The target was a DUF3572 domain-containing protein from Alphaproteobacteria, possibly a single domain of it: MAKREPEPGLQDAETVGLAALAFLAEDAPRLGRFLALTGIGPDQLRSAADAPETLLAVLDHLLGDESLLLVFASTRGIRPETLVPAREALARTLGSETVHE

The starting binder was a nanobody, numbered here sequentially rather than by an antibody scheme: EVQLVESGGGTVQPGGSLRLSCEVSGTNFIILMMGWDRQAPGKQRELVATIIGDDQIDYADSVKGRFAISRDKDKNTVYLEMNNLKPEDTAVYYCDVLYINRVTGVFAHSWGQGTQVTVSS

Computed backbone of the complex, before any changes:
Amino acid sequence: MAKREPEPGLQDAETVGLAALAFLAEDAPRLGRFLALTGIGPDQLRSAADAPETLLAVLDHLLGDESLLLVFASTRGIRPETLVPAREALARTLGSETVHE
Amino acid sequence: EVQLVESGGGTVQPGGSLRLSCEVSGTNFIILMMGWDRQAPGKQRELVATIIGDDQIDYADSVKGRFAISRDKDKNTVYLEMNNLKPEDTAVYYCDVLYINRVTGVFAHSWGQGTQVTVSS
């Protein structure tokens, strides 16, 4: 019954997060909605677009919107179930407690 | 890697107008944000305006109502319309692009060589 992927390293998680950010950036309405909902402004993007905080926010945005998540996964050829482990790896970098399943 | 080519600078009298443009070229990049910085002699470089997508725009307080940023997403070109120019707007203006390499996912931030804007009577 255990169906979990091995946990990704931080670099793998950052790669998934960057792919998600790039996916949003290719469609202005998607990027704009993400930034509006998270409150991320131009200063944060200029100084730290690839920061764990930003990448975590991107993954949480996708995980909270199933239809958008499935489009991302299909477009990038990424299995949707890899996003939760990636999110958790980024969260550990920020000192956030990992959510147990 | 991207290349940035700025143009449109020059000398104008107070109250005059200029339009700056910056064309971004290269392969396999996705633009996150475009914008303009400026640096006057003896001062730190400051952000002037940014645009994300085609409609999420932010300005420095000192230029609000006088400057307008826009982009042509088909050509990856950003513009800065500068109106009612003042002597304190005299600076080198830099095109500023934040992008991701589509193949590697590597984040990058690039500036142009700068274009001089001089406002004097």

The target site was mostly helical. It offered nonpolar residues, including L18, L21, A22, A25, L31, P42 and L45, alongside charged E26, R46 and R76 and a loop bearing A49 and D50. All structures and binding changes here were computed, not measured. Each mutant was made from the baseline, the best design so far, and compared with it.

## Mutant 1: L32->R and L98->V

These mutations put a charge in CDR1 and shortened a CDR3 side chain. The model could not place the starting nanobody reliably, so neither leucine had known partners. The pair was predicted to be damaging, and the placement remained uncertain.

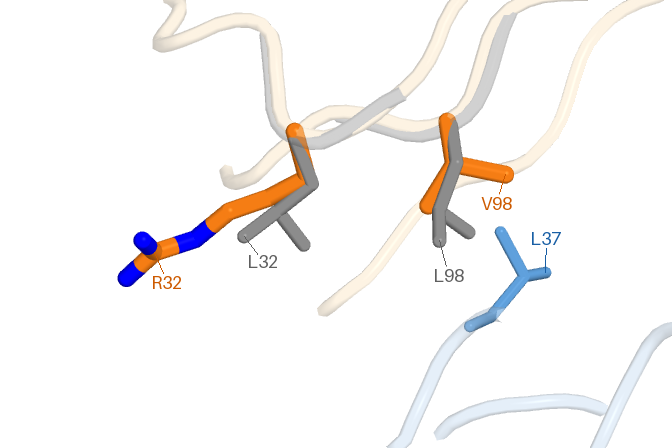
L32->R and L98->V near target L37, with the old binder laid onto the new pose; old side chains are gray, new ones orange and target residues blue. Here and below, any dashes link polar atoms that lie close in one sampled model; only those that persist from model to model count as bonds in the text.

## Mutant 2: D96->V

D96->V replaced a CDR3 acid with a branched, nonpolar side chain. The mutant was about as likely to bind as the baseline, by the model. It still lacked a dependable pose and was not kept.

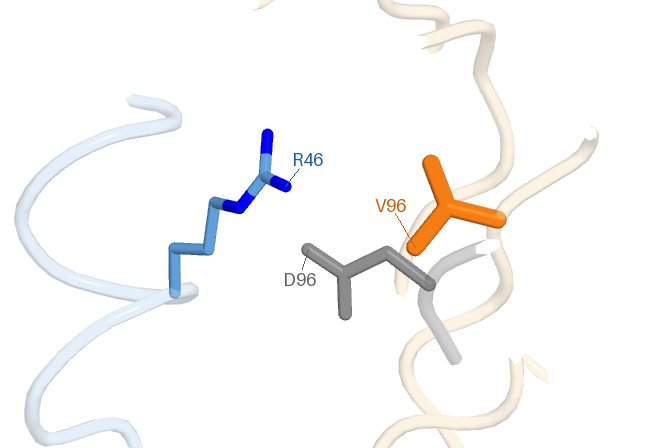
D96->V beside target R46.

## Mutant 3: Q56->K and R102->K

Q56->K added a positive charge to CDR2, while R102->K exchanged one base for another in CDR3. Together they were predicted to be tolerated, without gain. No clear interface emerged, and the baseline stood.

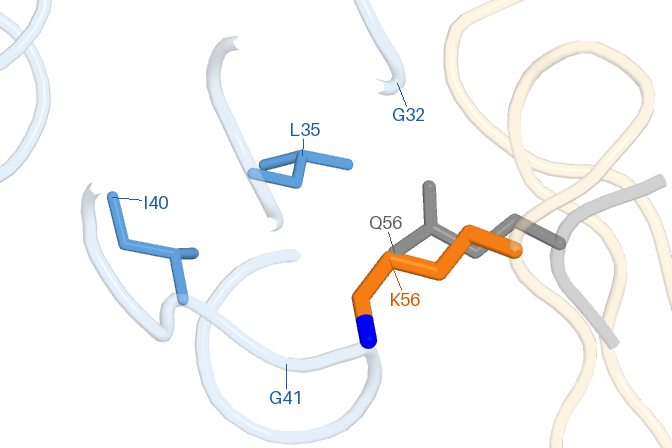
Q56->K with target G32, L35, I40 and G41.

## Mutant 4: G53->L and D96->R

A flexible CDR2 glycine became a bulky leucine, and the charge at CDR3 position 96 was reversed. By the model, this mutant was less likely to bind. There were no trustworthy contacts to explain why.

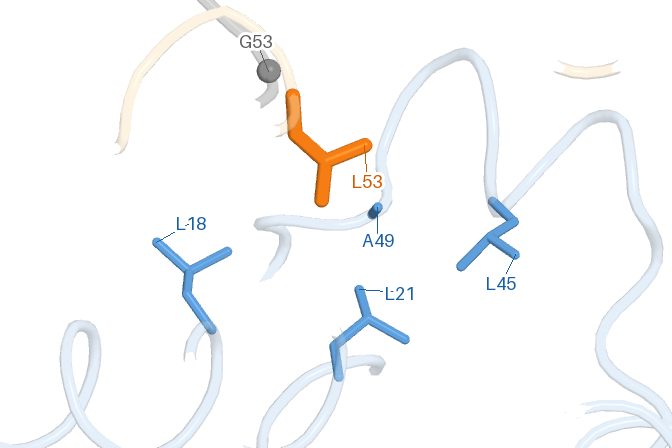
G53->L near target L18, L21, L45 and A49, with the old binder laid onto the new pose.

## Mutant 5: L32->Y and D54->R

CDR1 received an aromatic ring, and a CDR2 acid became a base. The combination was predicted to be damaging. With the docking still unresolved, neither mutation could be singled out.

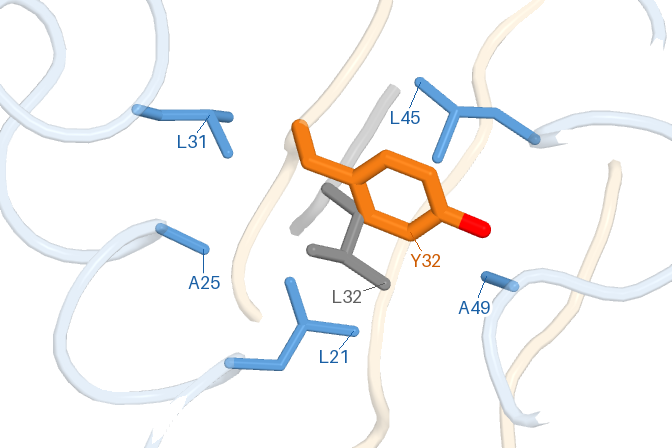
L32->Y among target L21, A25, L31, L45 and A49.

## Mutant 6: I52->G and D58->G

Two CDR2 side chains, one hydrophobic and one acidic, were removed. The model rated binding less likely. The glycines may have loosened the loop, but the pose was too uncertain to tell.

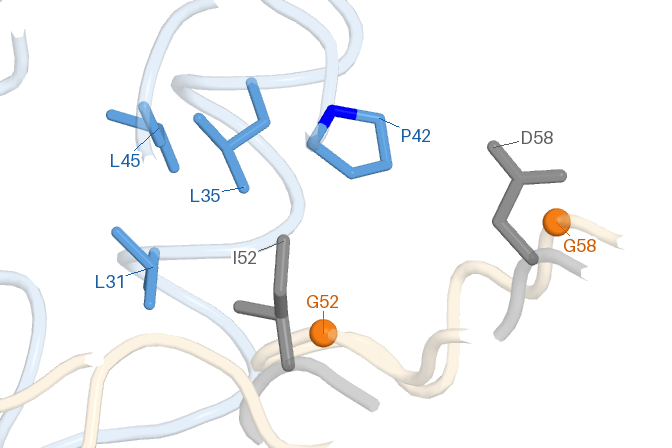
I52->G and D58->G with target L31, L35, P42 and L45.

## Mutant 7: F107->L

In CDR3, F107 had no assignable partners, and leucine replaced its ring with a smaller, branched hydrocarbon. This was predicted to be strongly advantageous, and the mutant became the baseline. The nanobody now took a defined pose, with L107 against target A49 and D50. Leucine probably fitted beside this loop better than a rigid ring did.

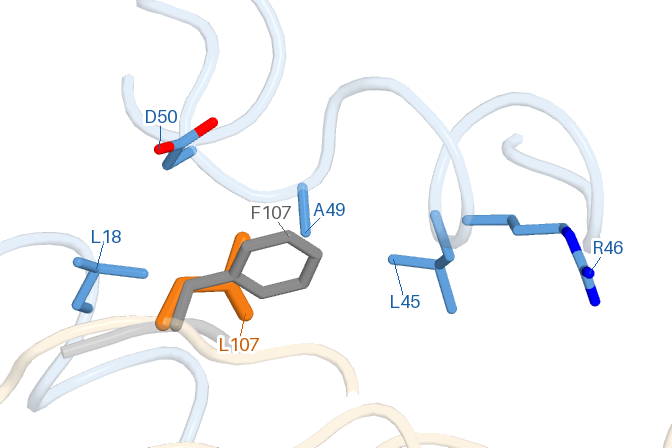
F107->L with target L18, L45, R46, A49 and D50.

## Mutant 8: H109->D

CDR3's H109 rested against target R46. Changing it to aspartate was predicted to be damaging. D109 made no lasting contact, and the binder's framework residue D37 lost its salt bridge to R46. An acid might seem a natural partner for arginine, but another negative charge may have disturbed the existing pairing while sacrificing histidine's packing.

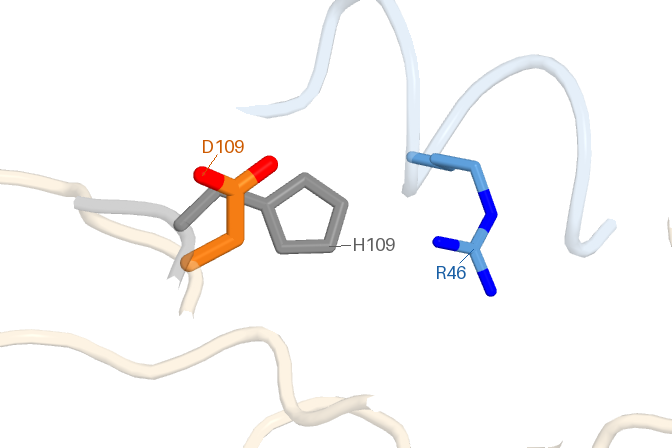
H109->D beside target R46.

## Mutant 9: I100->E

I100 in CDR3 lay on target L18, L21 and A22. With glutamate there, the nanobody was far less likely to bind, by the model. The pose shifted, and binder I30 lost its contacts with target A22, A25 and E26. E100 kept A22 and formed a salt bridge with target R76, but sat near the like-charged E26. The bridge apparently could not repay the repulsion and lost hydrophobic packing.

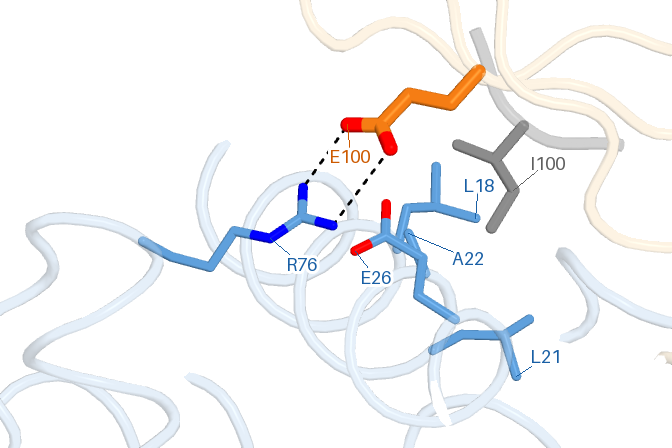
I100->E with target L18, L21, A22, E26 and R76.

## Mutant 10: I30->V and G53->A

I30 in CDR1 touched target A22, A25 and E26, while G53 in CDR2 only grazed target A28. The two mutations were predicted to be advantageous, and both entered the baseline. V30 kept the same partners, and A53 reached target L31. The added methyl contact was a plausible cause, although neither mutation was tested alone.

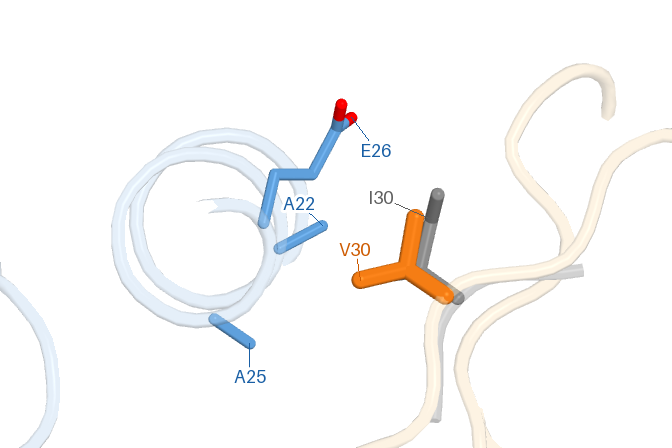
I30->V against target A22, A25 and E26.

## Mutant 11: L32->I and D58->E

Binder L32 contacted target L21, and binder D58 lay on target P42, close to the target's acidic D43. These conservative mutations were predicted to be tolerated but were not kept. Both new residues retained their partners, and E58 still faced a like charge, which probably explained the unchanged outcome.

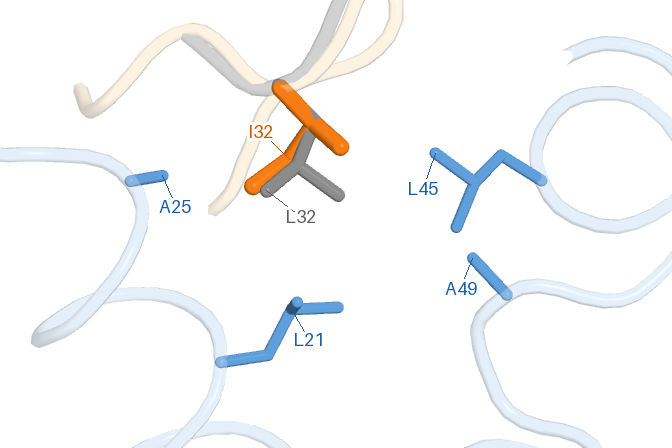
L32->I with target L21, A25, L45 and A49.

## Mutant 12: I100->L and L107->Y

Binder I100 covered target L18, L21 and A22, and binder L107 met the target loop at A49 and D50. The model made this double mutant far less likely to bind. Y107 stayed on the loop, but L100 held only A22. Isoleucine's shape may have mattered, though the ring at 107 could also have been responsible.

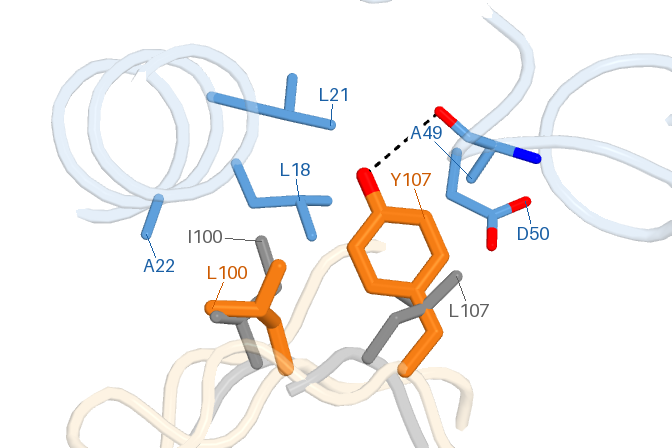
L107->Y and I100->L with target L18, L21, A22, A49 and D50.

## Mutant 13: L32->I and L107->K

The binder's L32 touched target L21, and its L107 touched target A49 and D50. Mutating both was predicted to be severely damaging. I32 moved to target L45, while K107 left A49, touched target L18 and formed a salt bridge with D50. Since L32->I had been tolerated in mutant 11, lysine was the likelier cause, perhaps through the cost of partly burying a charge.

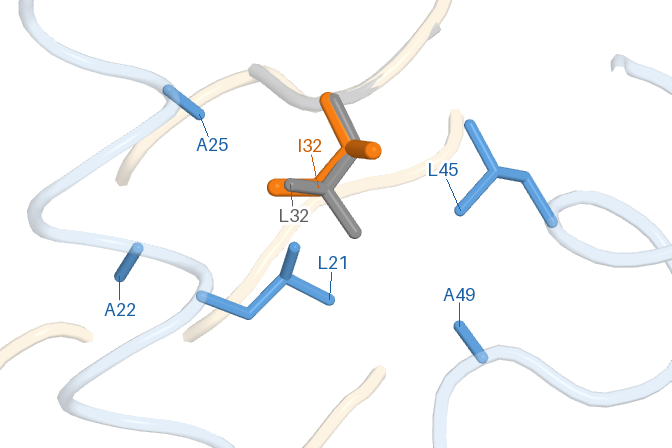
L32->I among target L21, A22, A25, L45 and A49.

## Mutant 14: L107->Y and H109->D

In the baseline's CDR3, L107 leaned on target A49 and D50, and H109 on target R46. The mutant was much less likely to bind, by the model. Y107 kept the loop contacts and hydrogen-bonded to the backbone of target S47, but D109 scarcely reached R46. Binder D37 lost its bridge to R46, as with H109->D alone, and binder I100 lost target L18. These losses seemingly outweighed the hydrogen bond.

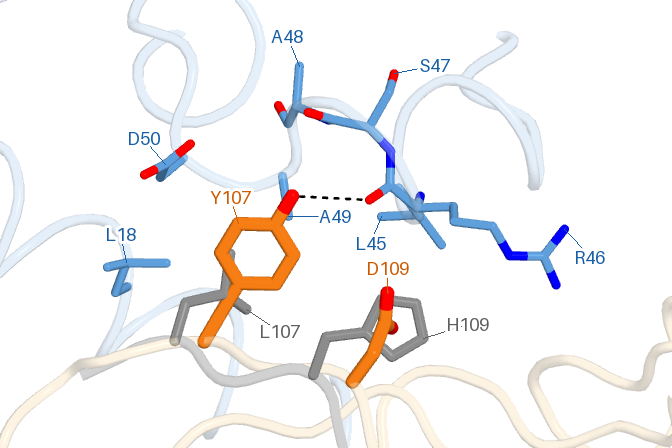
L107->Y and H109->D with target L18 and L45 through D50.

## Mutant 15: L32->R and D54->H

Binder L32 sat against target L21, whereas D54 in CDR2 merely brushed target A28. The pair was predicted to be highly damaging, and the model could no longer place the nanobody reliably. Arginine probably suited the nonpolar surface poorly, though histidine's share was unknown.

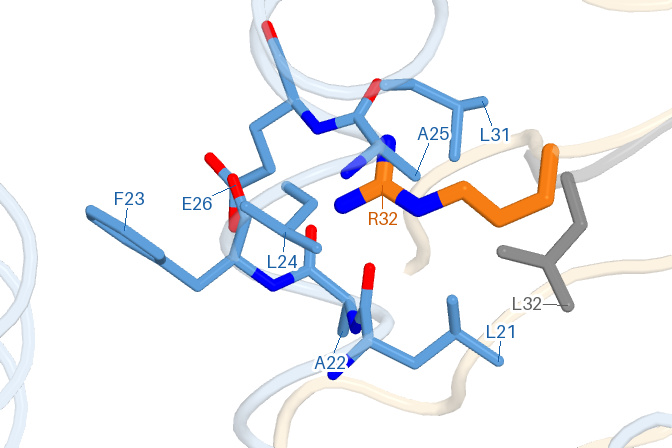
L32->R near target L21 through E26 and L31, with the mutant laid onto the earlier design's pose.

## Mutant 16: L32->F

Here binder L32, the partner of target L21, grew larger but stayed hydrophobic. By the model, binding became far less likely. F32 met target A25, L31 and L45 instead. Binder L98 gained target A49, but V30 lost target A22 and I100 lost target L18. The ring may have pushed neighboring loops out of position.

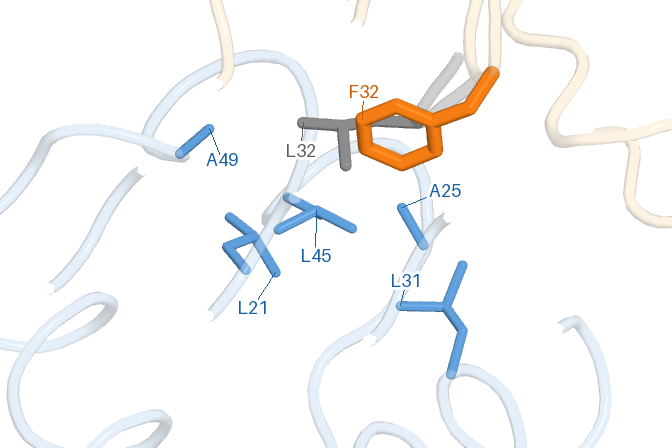
L32->F with target L21, A25, L31, L45 and A49.

## Mutant 17: L107->F

This mutation restored the original phenylalanine where binder L107 touched target A49 and D50. It was predicted to be strongly damaging. F107 touched the same residues, so the contacts did not explain the drop, but the result echoed mutant 7's preference for leucine.

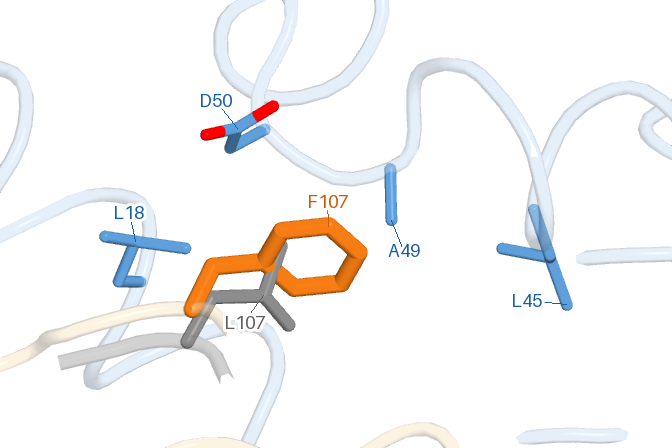
L107->F with target L18, L45, A49 and D50.

## Mutant 18: I52->V and D96->T

Binder I52 nestled among target L31, L35, P42 and L45, and binder D96 formed a salt bridge with target R46. The mutations were predicted to be tolerated, and the baseline stayed. V52 retained only L45, and T96 hardly touched R46. The lost contacts appeared dispensable, perhaps because binder D37 also paired with R46.

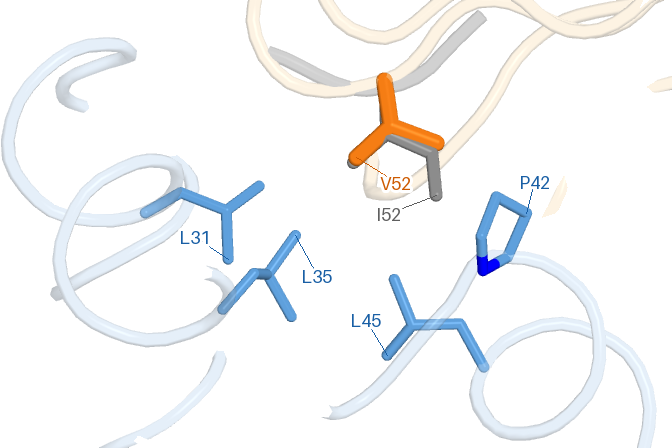
I52->V among target L31, L35, P42 and L45.

## Mutant 19: D58->Y and G105->D

D58 in CDR2 lay on target P42 near the like-charged D43, and G105 in CDR3 only skimmed target L18. The pair was predicted to be advantageous and was kept. Y58 held P42 without the repulsion, while D105 met target T15 and A19 and formed a salt bridge with target R76. Within CDR2, D54 gained target L31 and G32, as A53 lost L31 and I52 lost L31 and L35. Either charge change could have helped.

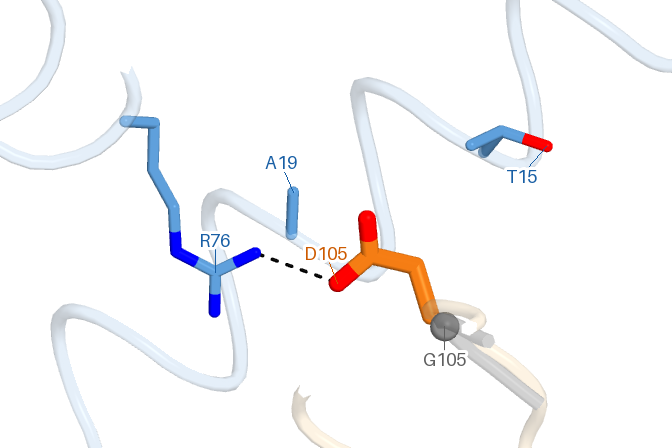
G105->D with target T15, A19 and R76.

## The resulting design

Mutant 19 was the best overall, carrying I30->V, G53->A, D58->Y, G105->D and F107->L. By the model, it had a well-defined interface and was far more likely to bind than the starting nanobody.

Its sequence was: EVQLVESGGGTVQPGGSLRLSCEVSGTNFVILMMGWDRQAPGKQRELVATIIADDQIYYADSVKGRFAISRDKDKNTVYLEMNNLKPEDTAVYYCDVLYINRVTDVLAHSWGQGTQVTVSS

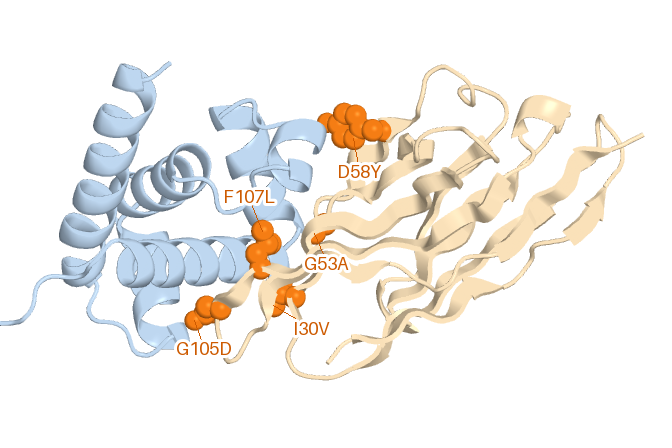
The whole final complex, with the target pale blue, the binder pale orange and side chains that differ from the start as orange spheres.

## What this target wanted

The predictions favored medium-sized aliphatic side chains at the center of the interface: binder L107 on target L18, A49 and D50, binder I100 on target L18, L21 and A22, and leucine or isoleucine at binder position 32 against target L21. Binder V30 extended this packing, while binder M33, I52 and Y58 covered the surface around target P42 and L45.

Around that center, the favored design matched the target's charges, pairing binder R102 with E26, binder D105 with R76, and binder D37 and D96 with R46. At that arginine, binder H109 seemed to matter more than D96.

The predictions argued against rings or positive charges at binder positions 32 and 107, most directly for phenylalanine, and against acids at 100 and 109. A new salt bridge accompanied a predicted gain where it replaced a barely engaged glycine, but did not rescue mutants that gave up a well-fitted hydrophobic side chain.